# Substitutions in a minibinder against a DUF4440 domain-containing protein

The binder covered a patch of β-strands and adjoining loops on a DUF4440 domain-containing protein from Bacteroidota. The strands presented aliphatic and aromatic side chains, while the loops offered asparagines, glycines and a tyrosine. The binder was a helical miniprotein of 70 residues.

Target sequence: MRLLFTIGLFFTSLMVVAQTNEAKLATTIKEFHQSLVKKNTVSINQQTDKALSYGHSNGWIETKAEMIKNLETGYTSYKSIKEDSLQVTINENLAHARFVGDYEVSLNGGNAVVYHLKVLEVWVKKGKRWLLFARQAVR

Starting binder sequence: MTEEERAKQIAKARRMAARLIEHHKDENDFTDEDKEEIFRIMVEYTDQPEMMEKLQEFAERHGLDLKFGI

This is the structural model for those sequences.
Amino acid sequence: MRLLFTIGLFFTSLMVVAQTNEAKLATTIKEFHQSLVKKNTVSINQQTDKALSYGHSNGWIETKAEMIKNLETGYTSYKSIKEDSLQVTINENLAHARFVGDYEVSLNGGNAVVYHLKVLEVWVKKGKRWLLFARQAVR
Amino acid sequence: MTEEERAKQIAKARRMAARLIEHHKDENDFTDEDKEEIFRIMVEYTDQPEMMEKLQEFAERHGLDLKFGI
């Protein structure tokens, strides 16, 4: 009497991993960086607060309007942005993200150069949407 | 570097310097000497990350406000 167990249903357990709010915001942050690379100024406008303060490693600060205009004119062009060690901390409607970034940037019509930056981003939730409120880079 | 490659680099630096100066003309009183030094920095540091630092050092020495960063 051979019992053939021929019904091994491999239930691949689809582990539904609930994505944390921090993990969702980390995805949004990376999407914003890709919007910069792609010069998708419609997306950038939707991803940034009207009071955006965009600080550069040399102390130059762009407003939202300046940052969008400089992308549109090609004064600033991001060829790539690579995040490393991205950490997101949420406190209610406020968040900060810290990462080490490799920014490949063309400035003022020059060839692209890679800059290694330590970055802080401050995000604010308004309704269902996270918006970039402040950014500061240092060398 | 060939003569042709050097000539292309110099022409590129002239265009970059002219764009930078025009971009900042409303906030700065550039002298002719300032314009030539910006050009020389761009020639010497073409496509180098040090160019931004050298322009910033020059701007600080000469009281110029250059909005040029990452």

In the starting model, the binder's first helix lay against target Y75 and the target loop from N108 to N111. Binder D47, P49 and E53 reached target N111, V113, Y115 and R139. The binder's C-terminal tail, K67 to I70, made backbone hydrogen bonds to target H56, S57, N58 and Y75. All structures and binding effects described here were computed, and would need confirming by experiment.

## K67D

Consider K67D, which was predicted to bind worse than the starting design. In the binder's tail, K67 had rested against target W60 and made a backbone hydrogen bond to target Y75. With aspartate there, the model gave no reliable pose, so new contacts could not be assigned. A short, negative side chain would plausibly cover the tryptophan poorly and be unwelcome near target E66. The starting design remained the incumbent, the best design so far.

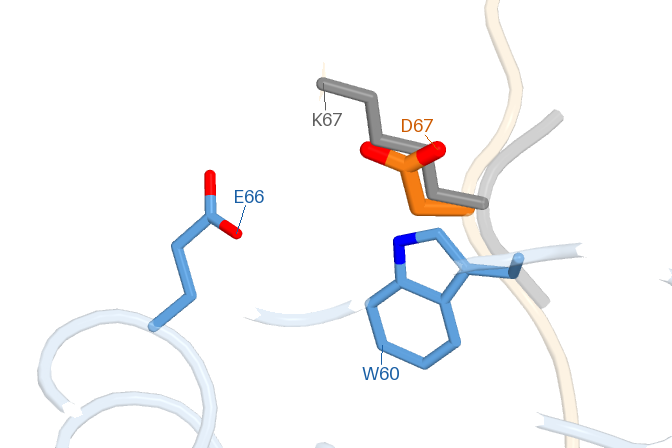
K67D beside target W60 and E66, with the old side chain in gray, the new one in orange and target residues in blue. Throughout, dashed lines are the polar contacts of just the one model drawn; a bond that most other predictions lack is treated as absent in the text.

## H23Y

Entry for H23Y, binder against the target: a predicted regression from the incumbent. H23, in the binder's first helix, had packed against target Y75. Tyrosine kept that contact and added a hydrogen bond to target N70, while binder I70 gained a backbone hydrogen bond to target R135. These gains did not explain the decline, and H23 was kept.

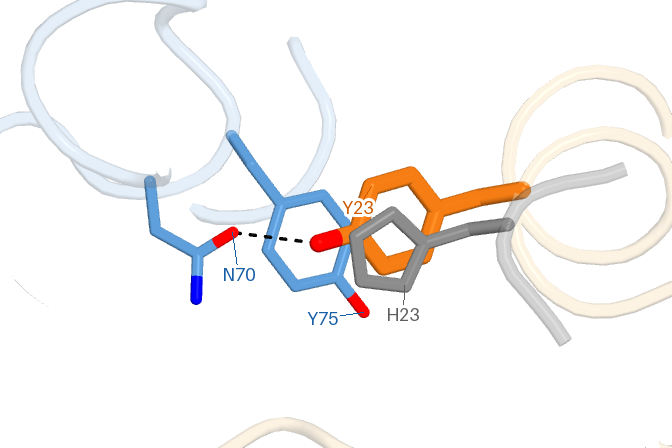
H23Y with target N70 and Y75.

## F68A

Note: F68A was expected to weaken the complex greatly. Binder F68 had leaned on target Y75 while its backbone hydrogen-bonded to target N58. The alanine variant could not be placed with confidence. Cutting the ring back to a methyl group probably removed nonpolar bulk that helped seat the tail. The substitution was dropped.

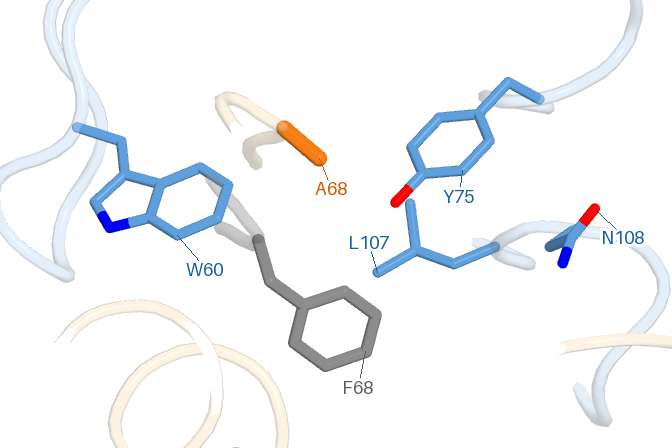
F68A among target W60, Y75, L107 and N108.

## I70V

For the I70V variant, the interface was predicted to bind far better. The binder's terminal isoleucine had sat against a hydrophobic cluster of target V105, L107, Y115 and L117, with backbone hydrogen bonds to target H56 and S57. Valine preserved that packing and the H56 bond, and traded the S57 bond for one to target R135. Elsewhere, binder M52 came against target N58, and binder E53 against target R139.

Valine is β-branched like isoleucine but one carbon smaller, which may have let the terminus settle more comfortably into the cluster. The I70V variant became the incumbent.

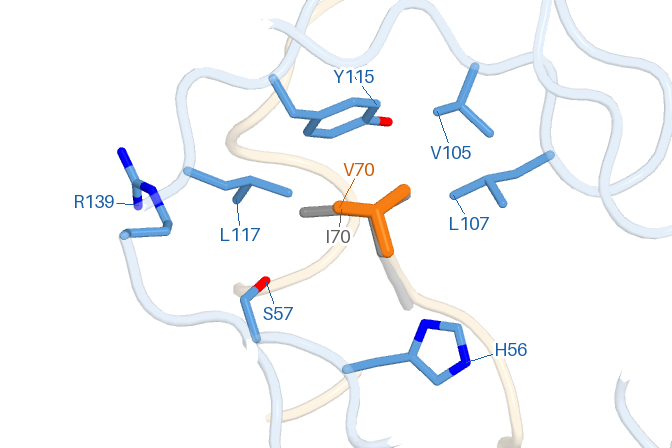
I70V with target V105, L107, Y115 and L117, alongside H56, S57 and R139.

## K67M

Consider K67M, which sharply worsened predicted binding. Methionine reproduced the lysine's contact with target W60 and its backbone hydrogen bond to target Y75. Farther away, binder R19 lost a hydrogen bond to the backbone of target G109, and binder E53 no longer packed against target R139. Methionine has roughly lysine's reach without its charge, so the result suggested that a positive group near target E66 mattered. The incumbent kept K67.

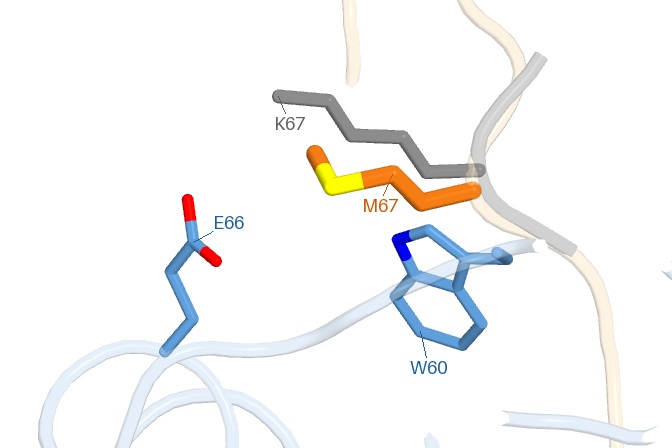
K67M next to target W60 and E66.

## V70F

Entry for V70F: a large computed regression from the incumbent. Of the hydrophobic target residues that valine had touched, phenylalanine retained only Y115, giving up V105, L107 and L117 to lie against target S57 and R139. Its backbone bonded to target H56 and S57, but no longer to R135. Contacts also shifted along the binder's first helix, and the packing gained earlier by binder M52 and E53 disappeared. The ring appeared too large for the space that valine filled, and V70 stayed.

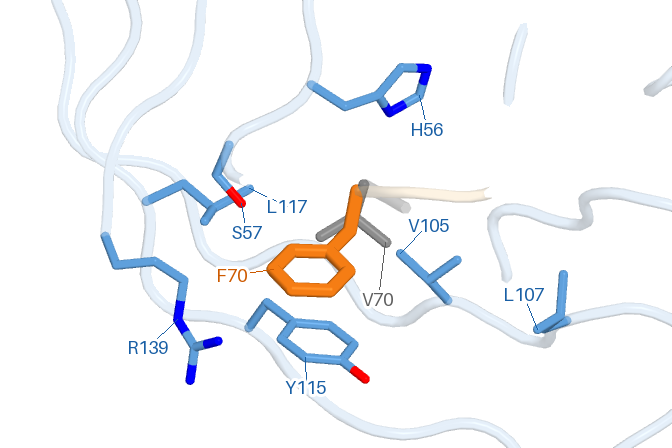
V70F amid target H56, S57, V105, L107, Y115, L117 and R139.

## M16Q

Note: M16Q was expected to weaken the complex. From the binder's first helix, M16 had made a backbone hydrogen bond to target N108 and lain over target G110. Glutamine only grazed those residues, and binder L20 and F68 both lost their packing against N108. Glycine leaves the backbone of a loop exposed, and a flexible, nonpolar methionine probably covered that surface better than an amide that favors water. The substitution was not carried forward.

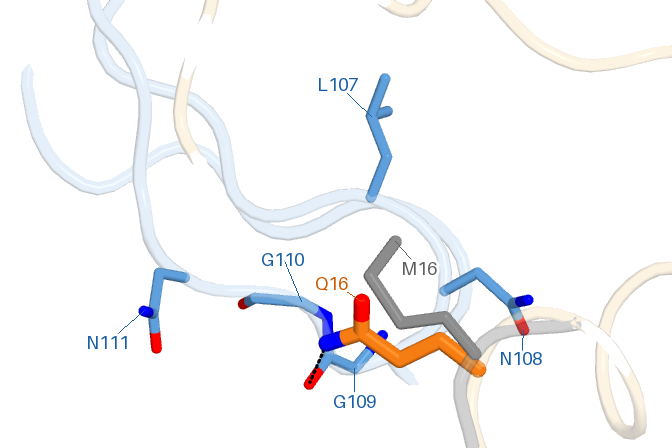
M16Q beside the target stretch from L107 to N111.

## K67F

For the K67F variant, the modelled interface bound far worse. Like lysine, phenylalanine touched target W60 and kept the backbone hydrogen bond to target Y75. However, binder R19 lost both its hydrogen bond and its packing at target G109, and binder E53 lost its packing on target R139.

Acidic, aliphatic and aromatic replacements had now all fallen short of lysine. The missing positive charge was a plausible common cause, although it did not explain why the neutral residues cost more against their incumbent than aspartate had against the start. K67 was retained.

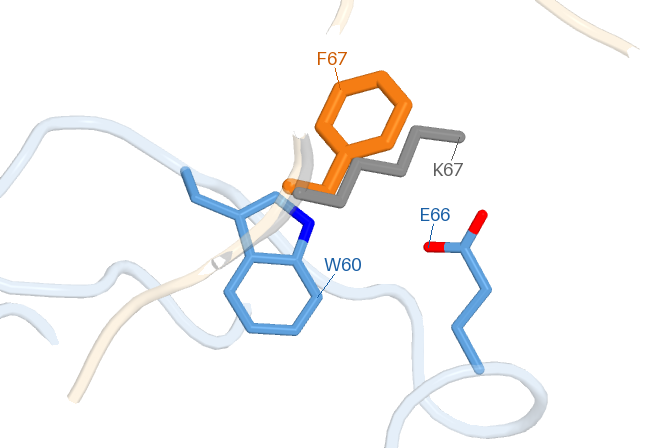
K67F with target W60 and E66.

## F68I

Consider F68I, which improved binding in the prediction. In the incumbent, binder F68 had packed against target L107 and N108. Isoleucine touched target Y75 and L107 instead, and preserved the backbone hydrogen bond to target N58. Binder M52 also moved its packing from target N58 to L107.

Read together with F68A, this suggested that the position needed hydrophobic bulk but not an aromatic ring, and that a branched chain fitted well between the tyrosine and the leucine. The incumbent became I70V+F68I.

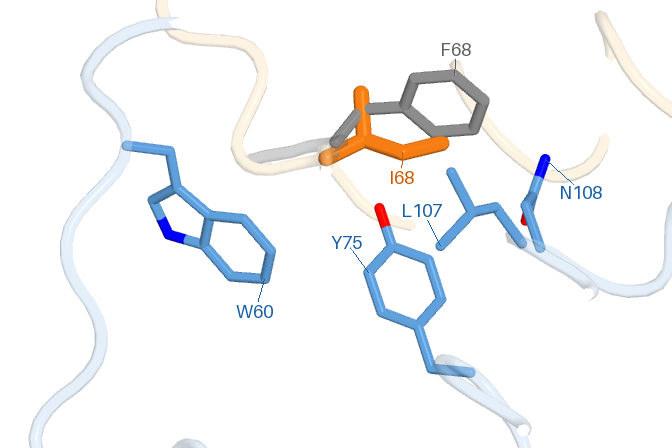
F68I among target W60, Y75, L107 and N108.

## Q9R

Entry for Q9R: essentially no predicted change from the incumbent. Neither glutamine nor arginine at this position in the binder's first helix made a lasting contact with the target. The added charge was presumably too far from the interface to matter, and the substitution was not adopted.

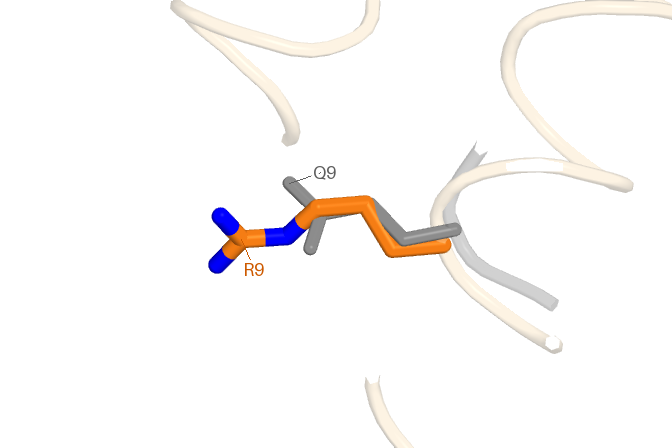
Q9R, with no target residue close enough to be drawn.

## T46V

Note: T46V was expected to loosen the complex. This binder loop position had no persistent target contact with either side chain. The only gain was that binder M16 packed against target G110, so the contacts did not account for the loss. Valine has a methyl group where threonine has a hydroxyl, and that hydroxyl may have helped shape the loop carrying binder D47 and P49. T46 stayed.

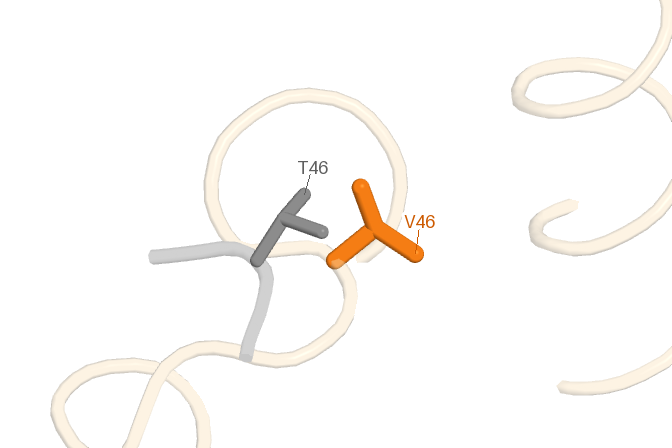
T46V, with no target residue near enough to appear.

## D32E

For the D32E variant, predicted binding was about the same. The position lay in the binder's second helix, and neither residue engaged the target steadily. One extra methylene with the same charge seemed to matter little there. The incumbent was unchanged.

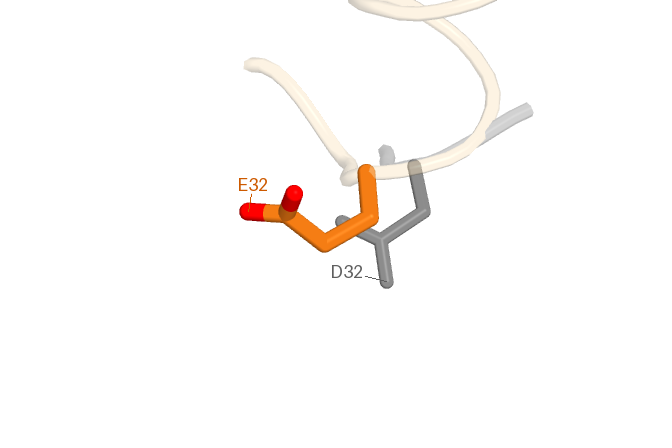
D32E, too far from the target for any of its residues to be shown.

## V70Y

Consider V70Y, which made computed binding much worse. Tyrosine still reached target Y115 and L117, but lost valine's contacts with V105 and L107 and the backbone bond to R135. It instead packed against and hydrogen-bonded to target S57 and R139. Along the tail, binder I68 came away from target Y75, and binder G69 lost its backbone hydrogen bond to target H56.

As with phenylalanine, a large ring seemed to push the terminus out of place, and the new polar contacts did not compensate. V70 was kept.

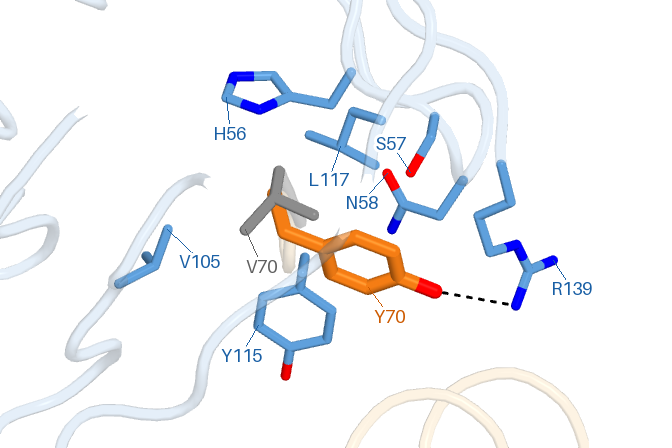
V70Y with target H56, S57, N58, V105, Y115, L117 and R139.

## M52P

Entry for M52P: a predicted improvement on the incumbent. M52, in the binder's third helix, had rested on target L107 and Y115, whereas proline only brushed those residues and target N58. Binder E53 also lost its salt bridge to target R139. The gains appeared in the first helix, where binder M16 packed against target G109 and G110, and binder L20 made a backbone hydrogen bond to target N108.

Proline restricts the backbone and is often tolerated near the start of a helix. It may have adjusted the binder's shape so that the first helix met the target loop more closely. The incumbent became I70V+F68I+M52P.

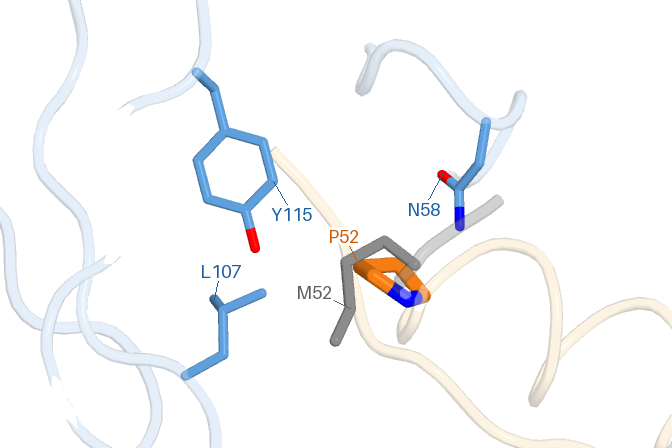
M52P near target N58, L107 and Y115.

## L20V

Note: L20V was expected to weaken the complex. Binder L20 had both packed against target N108 and made a backbone hydrogen bond to it, but valine scarcely reached it. Binder M16 lost its bond to N108 and its packing on target G109, and binder D47 lost its bond to the backbone of target N111. Valine is shorter and less suited to a helix than leucine, and either property could have loosened the hold on this loop. L20 was retained.

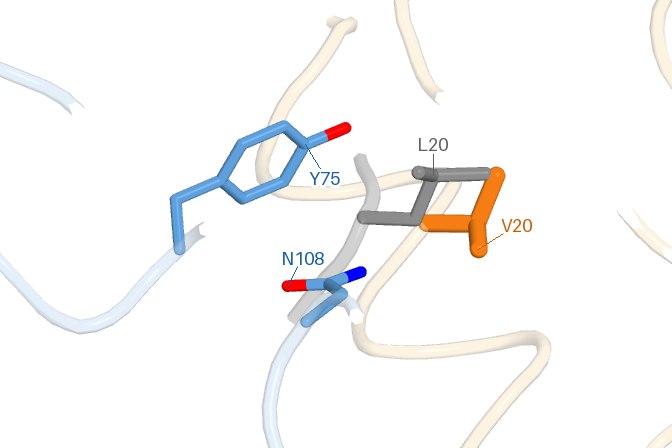
L20V with target Y75 and N108.

## G69F

For the G69F variant, the interface was computed to bind far worse. Binder G69 had made a backbone hydrogen bond to target H56, and no dependable pose emerged with phenylalanine in its place. The tail may have had no room for a ring there, or may have needed backbone angles that glycine adopts most easily. The substitution was dropped.

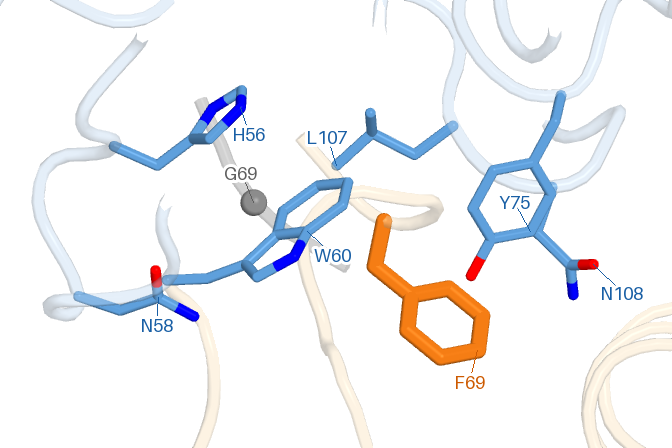
The G69F variant laid onto the incumbent's pose, with target H56, N58, W60, Y75, L107 and N108.

## I70V+F68I+M52P

The best design overall carried I70V+F68I+M52P. It was predicted to bind far better than the starting design, and its interface was modelled with confidence.

Final binder sequence: MTEEERAKQIAKARRMAARLIEHHKDENDFTDEDKEEIFRIMVEYTDQPEMPEKLQEFAERHGLDLKIGV

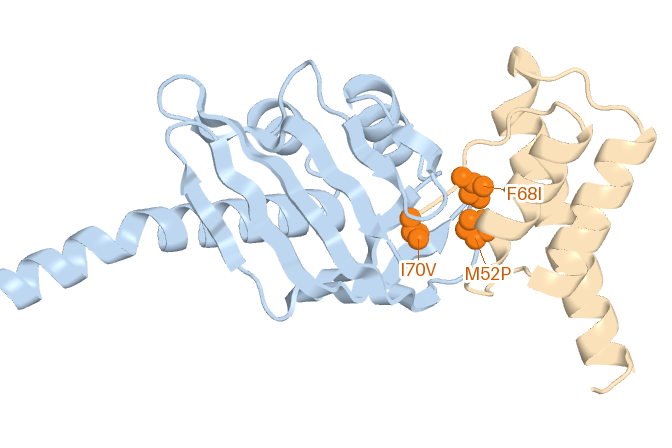
The whole final complex, with the target in pale blue, the binder in pale orange and the side chains that differ from the start as orange spheres.

## What the predictions favored against this target

The binder's tail produced all of the largest effects. At position 67 the predictions favored lysine, which in the final model lay on target W60 and formed a salt bridge with target E66. Position 68 did best with a substantial, branched hydrophobe, isoleucine, against target Y75 and L107. Glycine was favored at 69, where the backbone bonded to target H56. At 70, a compact valine suited the cluster of target V105, L107, Y115 and L117.

In the binder's first helix, the predictions favored the nonpolar M16 and L20 against the target loop from N108 to G110, and histidine over tyrosine at 23. Binder R19, D47, P49, M51 and Q56 also contacted the target in the final model, but were never varied. Proline at 52 and threonine at 46 were preferred despite little or no direct contact, perhaps through their effects on the binder's shape.

The predictions argued against acidic or hydrophobic replacements for binder K67, alanine at 68, a bulky ring at 69 or 70, a polar amide at 16 and a shorter side chain at 20. They also gave no reason to pursue extra hydrogen bonds for their own sake, since tyrosine added them at both 23 and 70 and lowered predicted binding each time.